# Antibody substitutions at the surface of ribosome-binding factor A

A lysine projects from a β-sheet among exposed isoleucines, placing a positive charge within an otherwise greasy patch. This patch, with a neighboring helix and loop, forms the site examined here on ribosome-binding factor A from an Erysipelotrichia bacterium. The binder is an antibody Fv whose heavy (HC) and light (LC) chains are each numbered sequentially. All structures and changes in binding come from a computer model's assessment of predicted interfaces, and none is measured.

Target sequence: MSLKKERLQSEILRHLTLIIRDDVKDSSVGYVTVTDVILNNDSSIAKVYVTFLDKYNKDEYRLAALNKAKGLIRSKLSKKLTIRKCPEIIFVLDTSLQKANRIDEIISQLNKEEEK

Starting design: VH: EVKLHQSGAELVNPGASVKISCKAPGYTFTLYFIEWVKQRPGHGLEWIGEIFPGFGITNYNEKFKDKATFTADTSSNTAYMQLSSLTSDDSAVYYCAKQAFYYWGQGTTVTVSS VL: DIELTQSPSSMYASLGERVTITCKASQDISNHLNWFQQKPGKSPKTLIYHSSNLADGVPSRFSGSGSGQDYSLIISSLEFEDMGIYYCLQYRSFQQTFGGGTKLELK

Predicted structure:
Amino acid sequence: MSLKKERLQSEILRHLTLIIRDDVKDSSVGYVTVTDVILNNDSSIAKVYVTFLDKYNKDEYRLAALNKAKGLIRSKLSKKLTIRKCPEIIFVLDTSLQKANRIDEIISQLNKEEEK
Amino acid sequence: EVKLHQSGAELVNPGASVKISCKAPGYTFTLYFIEWVKQRPGHGLEWIGEIFPGFGITNYNEKFKDKATFTADTSSNTAYMQLSSLTSDDSAVYYCAKQAFYYWGQGTTVTVSS
Amino acid sequence: DIELTQSPSSMYASLGERVTITCKASQDISNHLNWFQQKPGKSPKTLIYHSSNLADGVPSRFSGSGSGQDYSLIISSLEFEDMGIYYCLQYRSFQQTFGGGTKLELK
Repeated sequence: MSLKKERLQSEILRHLTLIIRDDVKDSSVGYVTVTDVILNNDSSIAKVYVTFLDKYNKDEYRLAALNKAKGLIRSKLSKKLTIRKCPEIIFVLDTSLQKANRIDEIISQLNKEEEK
Repeated sequence: EVKLHQSGAELVNPGASVKISCKAPGYTFTLYFIEWVKQRPGHGLEWIGEIFPGFGITNYNEKFKDKATFTADTSSNTAYMQLSSLTSDDSAVYYCAKQAFYYWGQGTTVTVSS
Repeated sequence: DIELTQSPSSMYASLGERVTITCKASQDISNHLNWFQQKPGKSPKTLIYHSSNLADGVPSRFSGSGSGQDYSLIISSLEFEDMGIYYCLQYRSFQQTFGGGTKLELK
């Protein structure tokens, strides 16, 4: 992977972080962290890895909502990228944090059992 | 529990095509890439490519671009890989996987003979 | 394409021994590396994701480490059920690639 592509990936990550925070008004998306951006060879498609904070059992619902907003997000991104072609955006769940989410689920289940 | 169920073993003639299915859990089908992997004895694991069923976007390993074709049917939550112009080199076990290879299908053995 | 070179290609080890398997990438992959175990006749099983995170249900004797181009899978004390073939995979590129595999056999 070239230095140019790595720099573009980082640039997209920064822009998407702000666009999702500031311009996506659908509350069903929740709090989103953009953790990584991976471009294909011609930079026509971007895998955008995301995590969602503090919502057990809702990650897939929130991911679906985020992907429904991709048209708006891509439109805003294209204005930031100026002379470069804006890639098609695919939001995917960042599985590198899936273990932490499982620990939270276990803790939540234990707390529910204590309340009973 | 997440289960990926693949279609059964195939015995096919050289030059023919085969279509392998991979059925995934319903309501998450459009949210993840489905990965396809080839394994021949002595060759280890080879990544063939992937499909994102939610958008119909495919990503092929260049080595397999003229060999494999991915499709998906969101109404049946099933991904497909078609292998064309079969040769003995295509005899292998083929796997599907999901969620960055966290879940794997059981494998489908394809045997190419005359 | 990013090439992954696993070492060794095969090895023998004794029960209770510490085993280290390495995976070297042709370029920096920034921890975008998974480890898999495959036993004969079975599908691969994820052991480690994102270089160092232990997958659910994997014994704590397995660990992963590394950064940049150099990654390792470590079995702290080898058990009989750890026989099989171990693969690394990089997903830093859209063109994902597997390493060639490491066959682990008991003495």

In the starting model, HC Glu50 forms a salt bridge with that lysine, target Lys47, while HC Phe33 and Phe52 cover target Ile90. Each variant is made from and compared with the incumbent, the leading design at that point.

## HC Ile57 to Leu

HC Ile57, in CDR-H2, rests against target Ile90. Its replacement by leucine is disfavored by the calculation. Leucine keeps that contact and also reaches target Ile45, so the contacts do not explain the loss.

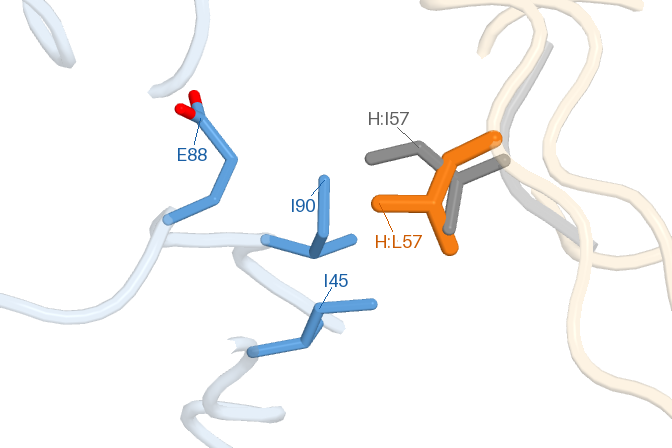
HC Ile57 to Leu beside target Ile45, Glu88 and Ile90, with the old side chain gray, the new one orange and target residues blue. The close-ups each come from a single predicted structure, whose polar contacts are dashed; the text follows the consensus of the predictions, so the two can differ.

## HC Ile57 to Lys and LC Phe94 to Leu

Lysine replaces HC Ile57 over target Ile90, and leucine replaces LC Phe94, the CDR-L3 ring lying across target Ile38, Leu39, Asn40, Ile45 and Lys47. The pair is strongly disfavored, and no reliable binding geometry emerges. A charge against a nonpolar patch or the loss of a broad ring could be responsible.

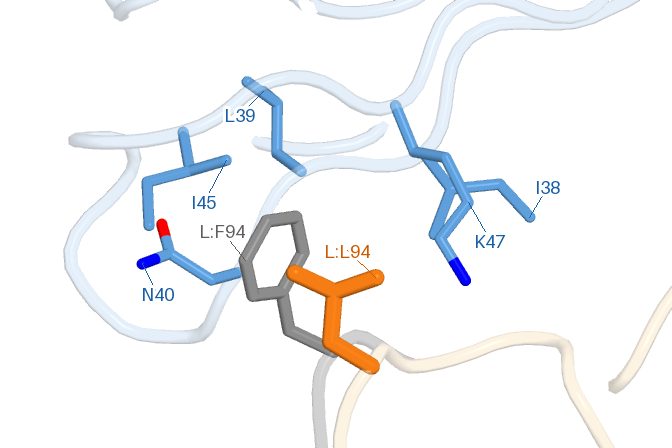
LC Phe94 to Leu with target Ile38, Leu39, Asn40, Ile45 and Lys47.

## HC Leu31 to Val and LC Arg92 to Tyr

HC Leu31 meets target Glu60 and Ala64 on the helix, while LC Arg92 forms a salt bridge with target Asp36. The calculation heavily disfavors changing them to valine and tyrosine, respectively. The antibody shifts, leaving valine against target Leu63 and Ala64 and tyrosine grazing target Glu6, Gln9 and Ile38. Hydrogen bonds from HC Tyr32 and LC Gln27 also disappear. The missing salt bridge is a plausible cause, although this variant cannot separate the substitutions.

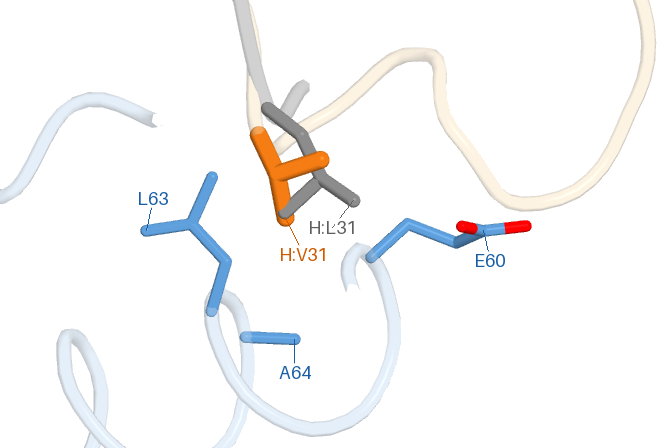
HC Leu31 to Val with target Glu60, Leu63 and Ala64.

## HC Tyr32 to Arg

HC Tyr32, in CDR-H1, lies against target Glu60 and hydrogen-bonds to it. Arginine here is disfavored. It forms no salt bridge with the glutamate and only brushes target Leu63, Leu93, Ala100 and Asn101. New contacts elsewhere, with target Asp104 and Glu105, apparently fail to make up for the ring's fit against the helix.

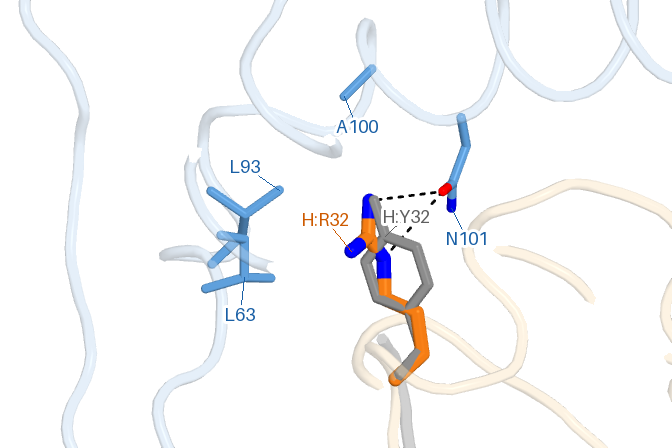
HC Tyr32 to Arg near target Leu63, Leu93, Ala100 and Asn101, with the old binder laid onto the new pose.

## LC Leu54 to Ala

LC Leu54, in CDR-L2, has only a glancing contact with target Lys99. The calculation is essentially indifferent to alanine here. The shorter side chain makes no lasting contact, suggesting that the leucine contributes little. The incumbent stands.

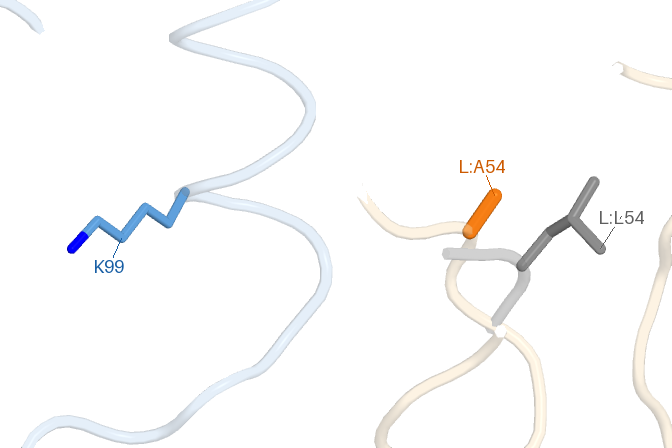
LC Leu54 to Ala near target Lys99.

## HC Tyr32 to Asn

Asparagine now replaces the tyrosine that leans on and hydrogen-bonds to target Glu60. This variant is disfavored. Although able to donate a hydrogen bond, asparagine does not hold any target residue. Together with the arginine result, this suggests that polarity cannot stand in for tyrosine's shape.

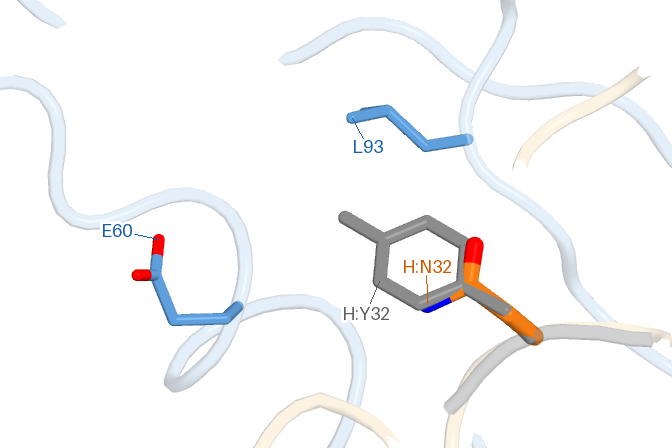
HC Tyr32 to Asn with target Glu60 and Leu93.

## HC Leu31 to Val

HC Leu31, against target Glu60 and Ala64, changes to valine on its own. The variant is neither favored nor disfavored and is not retained. Valine keeps these contacts and adds target Leu63, so a smaller aliphatic group seems sufficient. The earlier large loss therefore points to LC Arg92 to Tyr, alone or in combination.

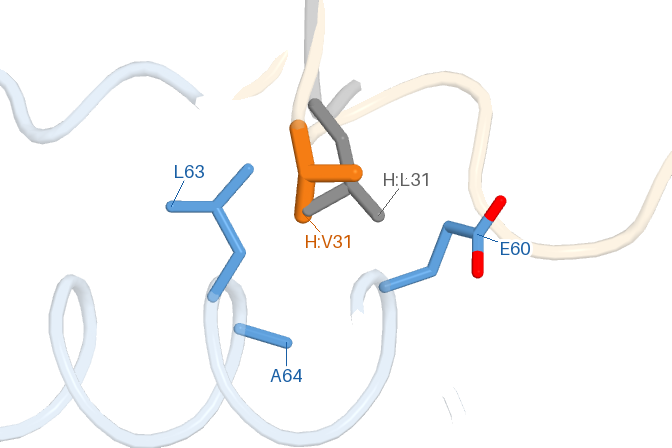
HC Leu31 to Val against target Glu60, Leu63 and Ala64.

## HC Phe55 to Tyr and LC His32 to Tyr

HC Phe55 touches target Asn67, Lys70 and Ile90, and LC His32 hydrogen-bonds to target Asp36. Making both tyrosine is favored by the calculation, and this variant becomes the incumbent.

HC Tyr55 stays against target Lys70 and Ile90. LC Tyr32 preserves the bond to Asp36 while covering target Ile38 and Tyr49, although some contacts elsewhere, with target Met1, Val92 and Ser96, lapse. Adding nonpolar contact while still satisfying the aspartate may explain the gain, but neither substitution is tested alone.

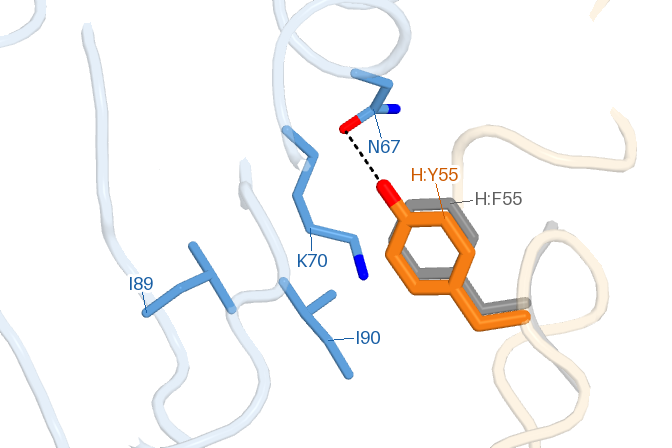
HC Phe55 to Tyr with target Asn67, Lys70, Ile89 and Ile90.

## LC Phe94 to Tyr

This substitution adds a hydroxyl to the ring spanning target Ile38, Leu39, Asn40, Ile45 and Lys47. The calculation disfavors it. Tyrosine retains only Leu39 and Asn40, and LC Tyr32 loses target Tyr49. The hydroxyl probably keeps the ring from settling against the isoleucines.

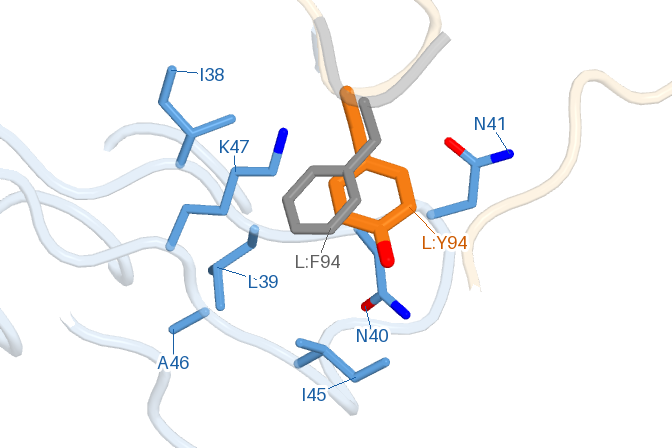
LC Phe94 to Tyr with target Ile38, Leu39, Asn40, Ile45 and Lys47 among the residues drawn.

## HC Phe33 to Trp and LC Phe94 to Leu

HC Phe33, over target Lys47 and Ile90, grows to tryptophan, while LC Phe94, over the adjoining Ile38 and Ile45 patch, shrinks to leucine. The result is sharply disfavored, and the model cannot place the antibody with confidence. Both variants containing LC Leu94 behave this way, which casts suspicion on it, but crowding by tryptophan remains possible.

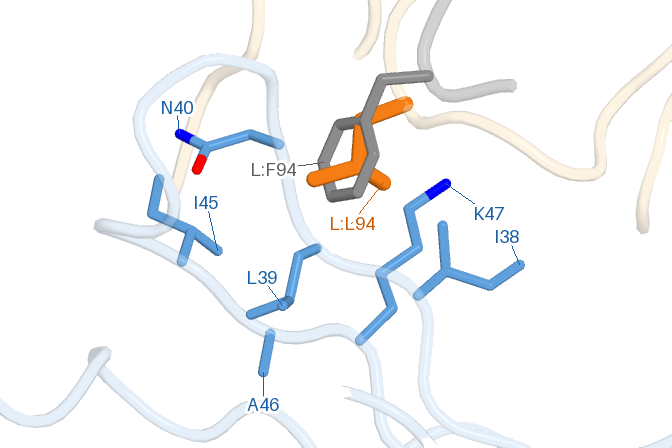
LC Phe94 to Leu beside target Ile38, Leu39, Asn40, Ile45, Ala46 and Lys47.

## HC Leu31 to Gly and LC Tyr49 to His

In the incumbent, HC Leu31 contacts target Glu60, Leu63 and Ala64. Framework residue LC Tyr49 lies along target Thr95 and Gln98 and hydrogen-bonds to the Lys99 backbone. Glycine at the first position and histidine at the second are disfavored by a wide margin.

Glycine offers only a backbone hydrogen bond to target Asn67, and histidine touches and bonds to Thr95 alone. Nearby HC aromatics gain helix contacts, but HC Tyr32 loses its bond to Glu60. Reduced coverage of the helix, the loop or both is the likely cost.

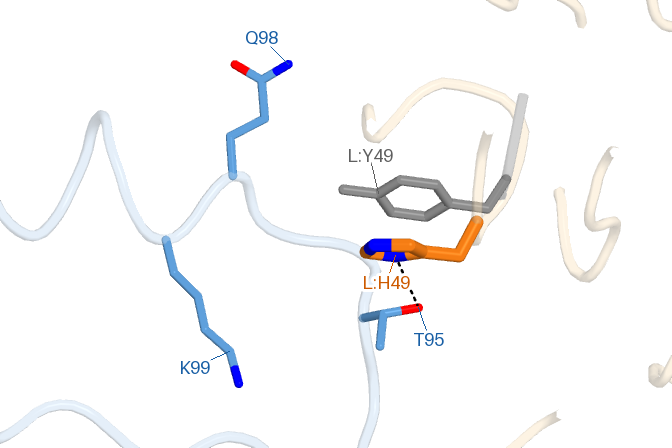
LC Tyr49 to His with target Thr95, Gln98 and Lys99.

## LC Tyr32 to Ala

LC Tyr32, in CDR-L1, bonds to target Asp36 and covers target Ile38 and Tyr49. Truncation to alanine is strongly disfavored. None of these contacts survives, which supports an important role for this side chain without distinguishing ring from hydroxyl.

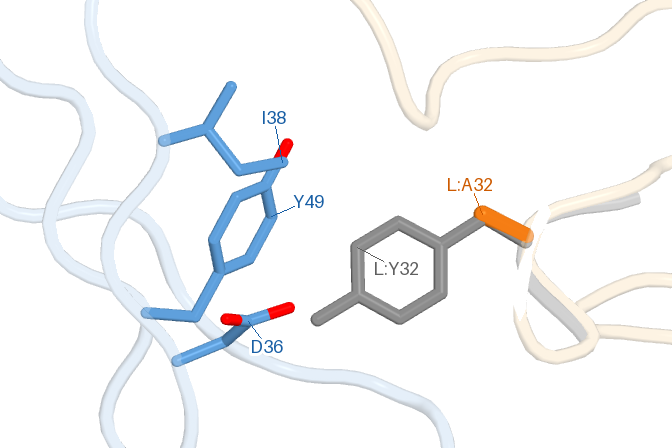
LC Tyr32 to Ala with target Asp36, Ile38 and Tyr49.

## HC Tyr102 to Glu

HC Tyr102, in CDR-H3, has no persistent contact with the target. The calculation favors glutamate here, and the substitution joins the incumbent. Glutamate also stays clear of the target, but HC Thr28 gains a hydrogen bond to target Glu60, HC Leu31 reaches Asn67, and HC Tyr32 meets Leu63. The benefit seems indirect, perhaps through better seating of CDR-H1 on the helix.

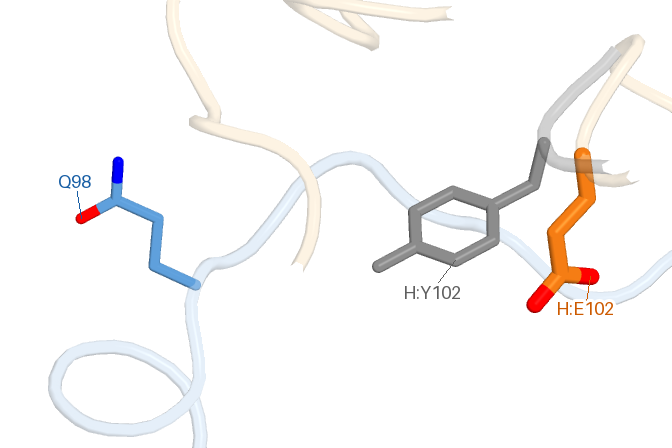
HC Tyr102 to Glu near target Gln98.

## LC Tyr91 to Arg and LC Arg92 to Lys

LC Tyr91, which skims target Ile38, Tyr49 and Thr95, becomes arginine, and LC Arg92, paired with target Asp36, becomes lysine. The calculation shows no clear preference, so the incumbent remains. Lysine maintains the salt bridge, the new arginine grazes target Tyr49, and LC Tyr49 loses target Thr95. Either positive side chain appears able to serve Asp36.

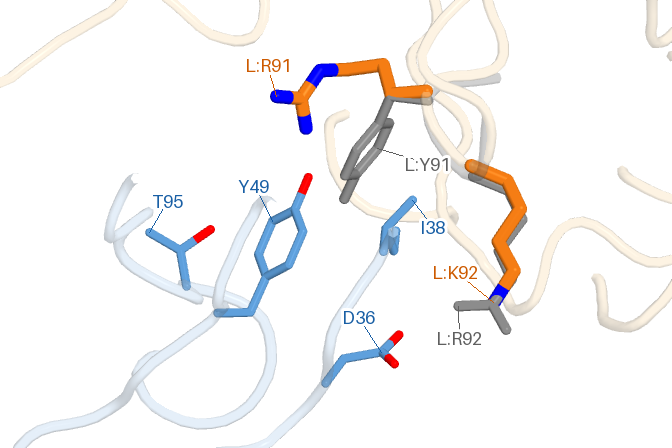
LC Tyr91 to Arg and LC Arg92 to Lys with target Asp36, Ile38, Tyr49 and Thr95.

## HC Tyr27 to Glu

HC Tyr27, in CDR-H1, only lightly contacts target Glu60. Glutamate in its place is disfavored and is not kept. It makes no stable contact, HC Thr28 loses its hydrogen bond to Glu60, and LC Asn53 parts from target Gln98. Repulsion between the glutamates or loss of the ring's support for the loop could account for this.

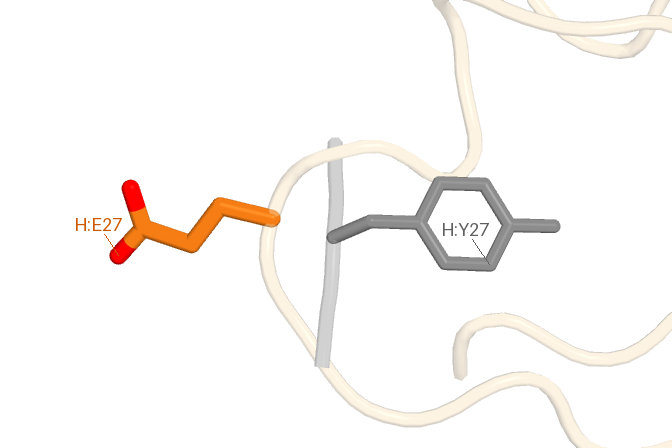
HC Tyr27 to Glu, with the old binder laid onto the new pose and no target residue close enough to draw.

## The resulting design

The best design carries HC Phe55 to Tyr, LC His32 to Tyr and HC Tyr102 to Glu. The calculation strongly favors it over the start and predicts its interface with confidence. In this model, HC Tyr55 also hydrogen-bonds to target Asn67, and LC Asn53 bonds to target Thr95, Ser96 and Gln98.

Final design: VH: EVKLHQSGAELVNPGASVKISCKAPGYTFTLYFIEWVKQRPGHGLEWIGEIFPGYGITNYNEKFKDKATFTADTSSNTAYMQLSSLTSDDSAVYYCAKQAFEYWGQGTTVTVSS VL: DIELTQSPSSMYASLGERVTITCKASQDISNYLNWFQQKPGKSPKTLIYHSSNLADGVPSRFSGSGSGQDYSLIISSLEFEDMGIYYCLQYRSFQQTFGGGTKLELK

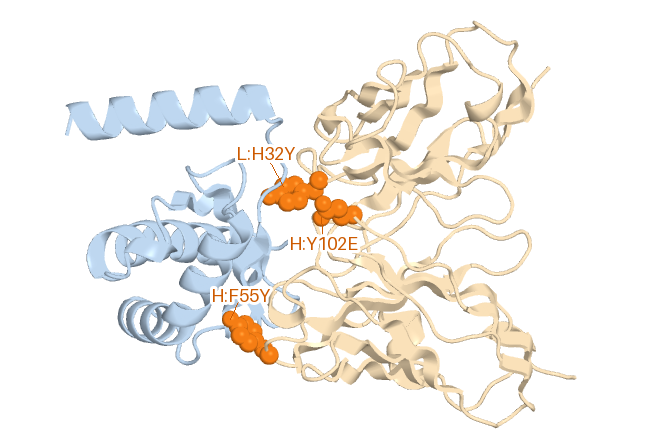
The final complex, with the target pale blue, the binder pale orange and side chains that differ from the start as orange spheres.

## What the target asks of a binder

On the sheet, the predictions favor phenylalanine at LC 94 over target Ile38 and Ile45, and isoleucine at HC 57 against target Ile90. Target Asp36 is best served by tyrosine at LC 32 and a positive side chain at LC 92. HC Phe33, Glu50, Phe52 and Tyr55 complete the modelled cover of target Lys47 and Ile90, though their separate contributions are untested.

Along the helix, the predictions favor tyrosines at HC 27 and 32 and leucine or valine at HC 31. Glutamate at HC 102 appears to help indirectly, while LC Tyr49 and Asn53 meet the target's Thr95 loop.

The changes to avoid are removing the rings at HC 32 or LC 32, adding a hydroxyl at LC 94, and placing an acid at HC 27, near target Glu60. Even conservative substitutions on the sheet's nonpolar patch can weaken predicted binding.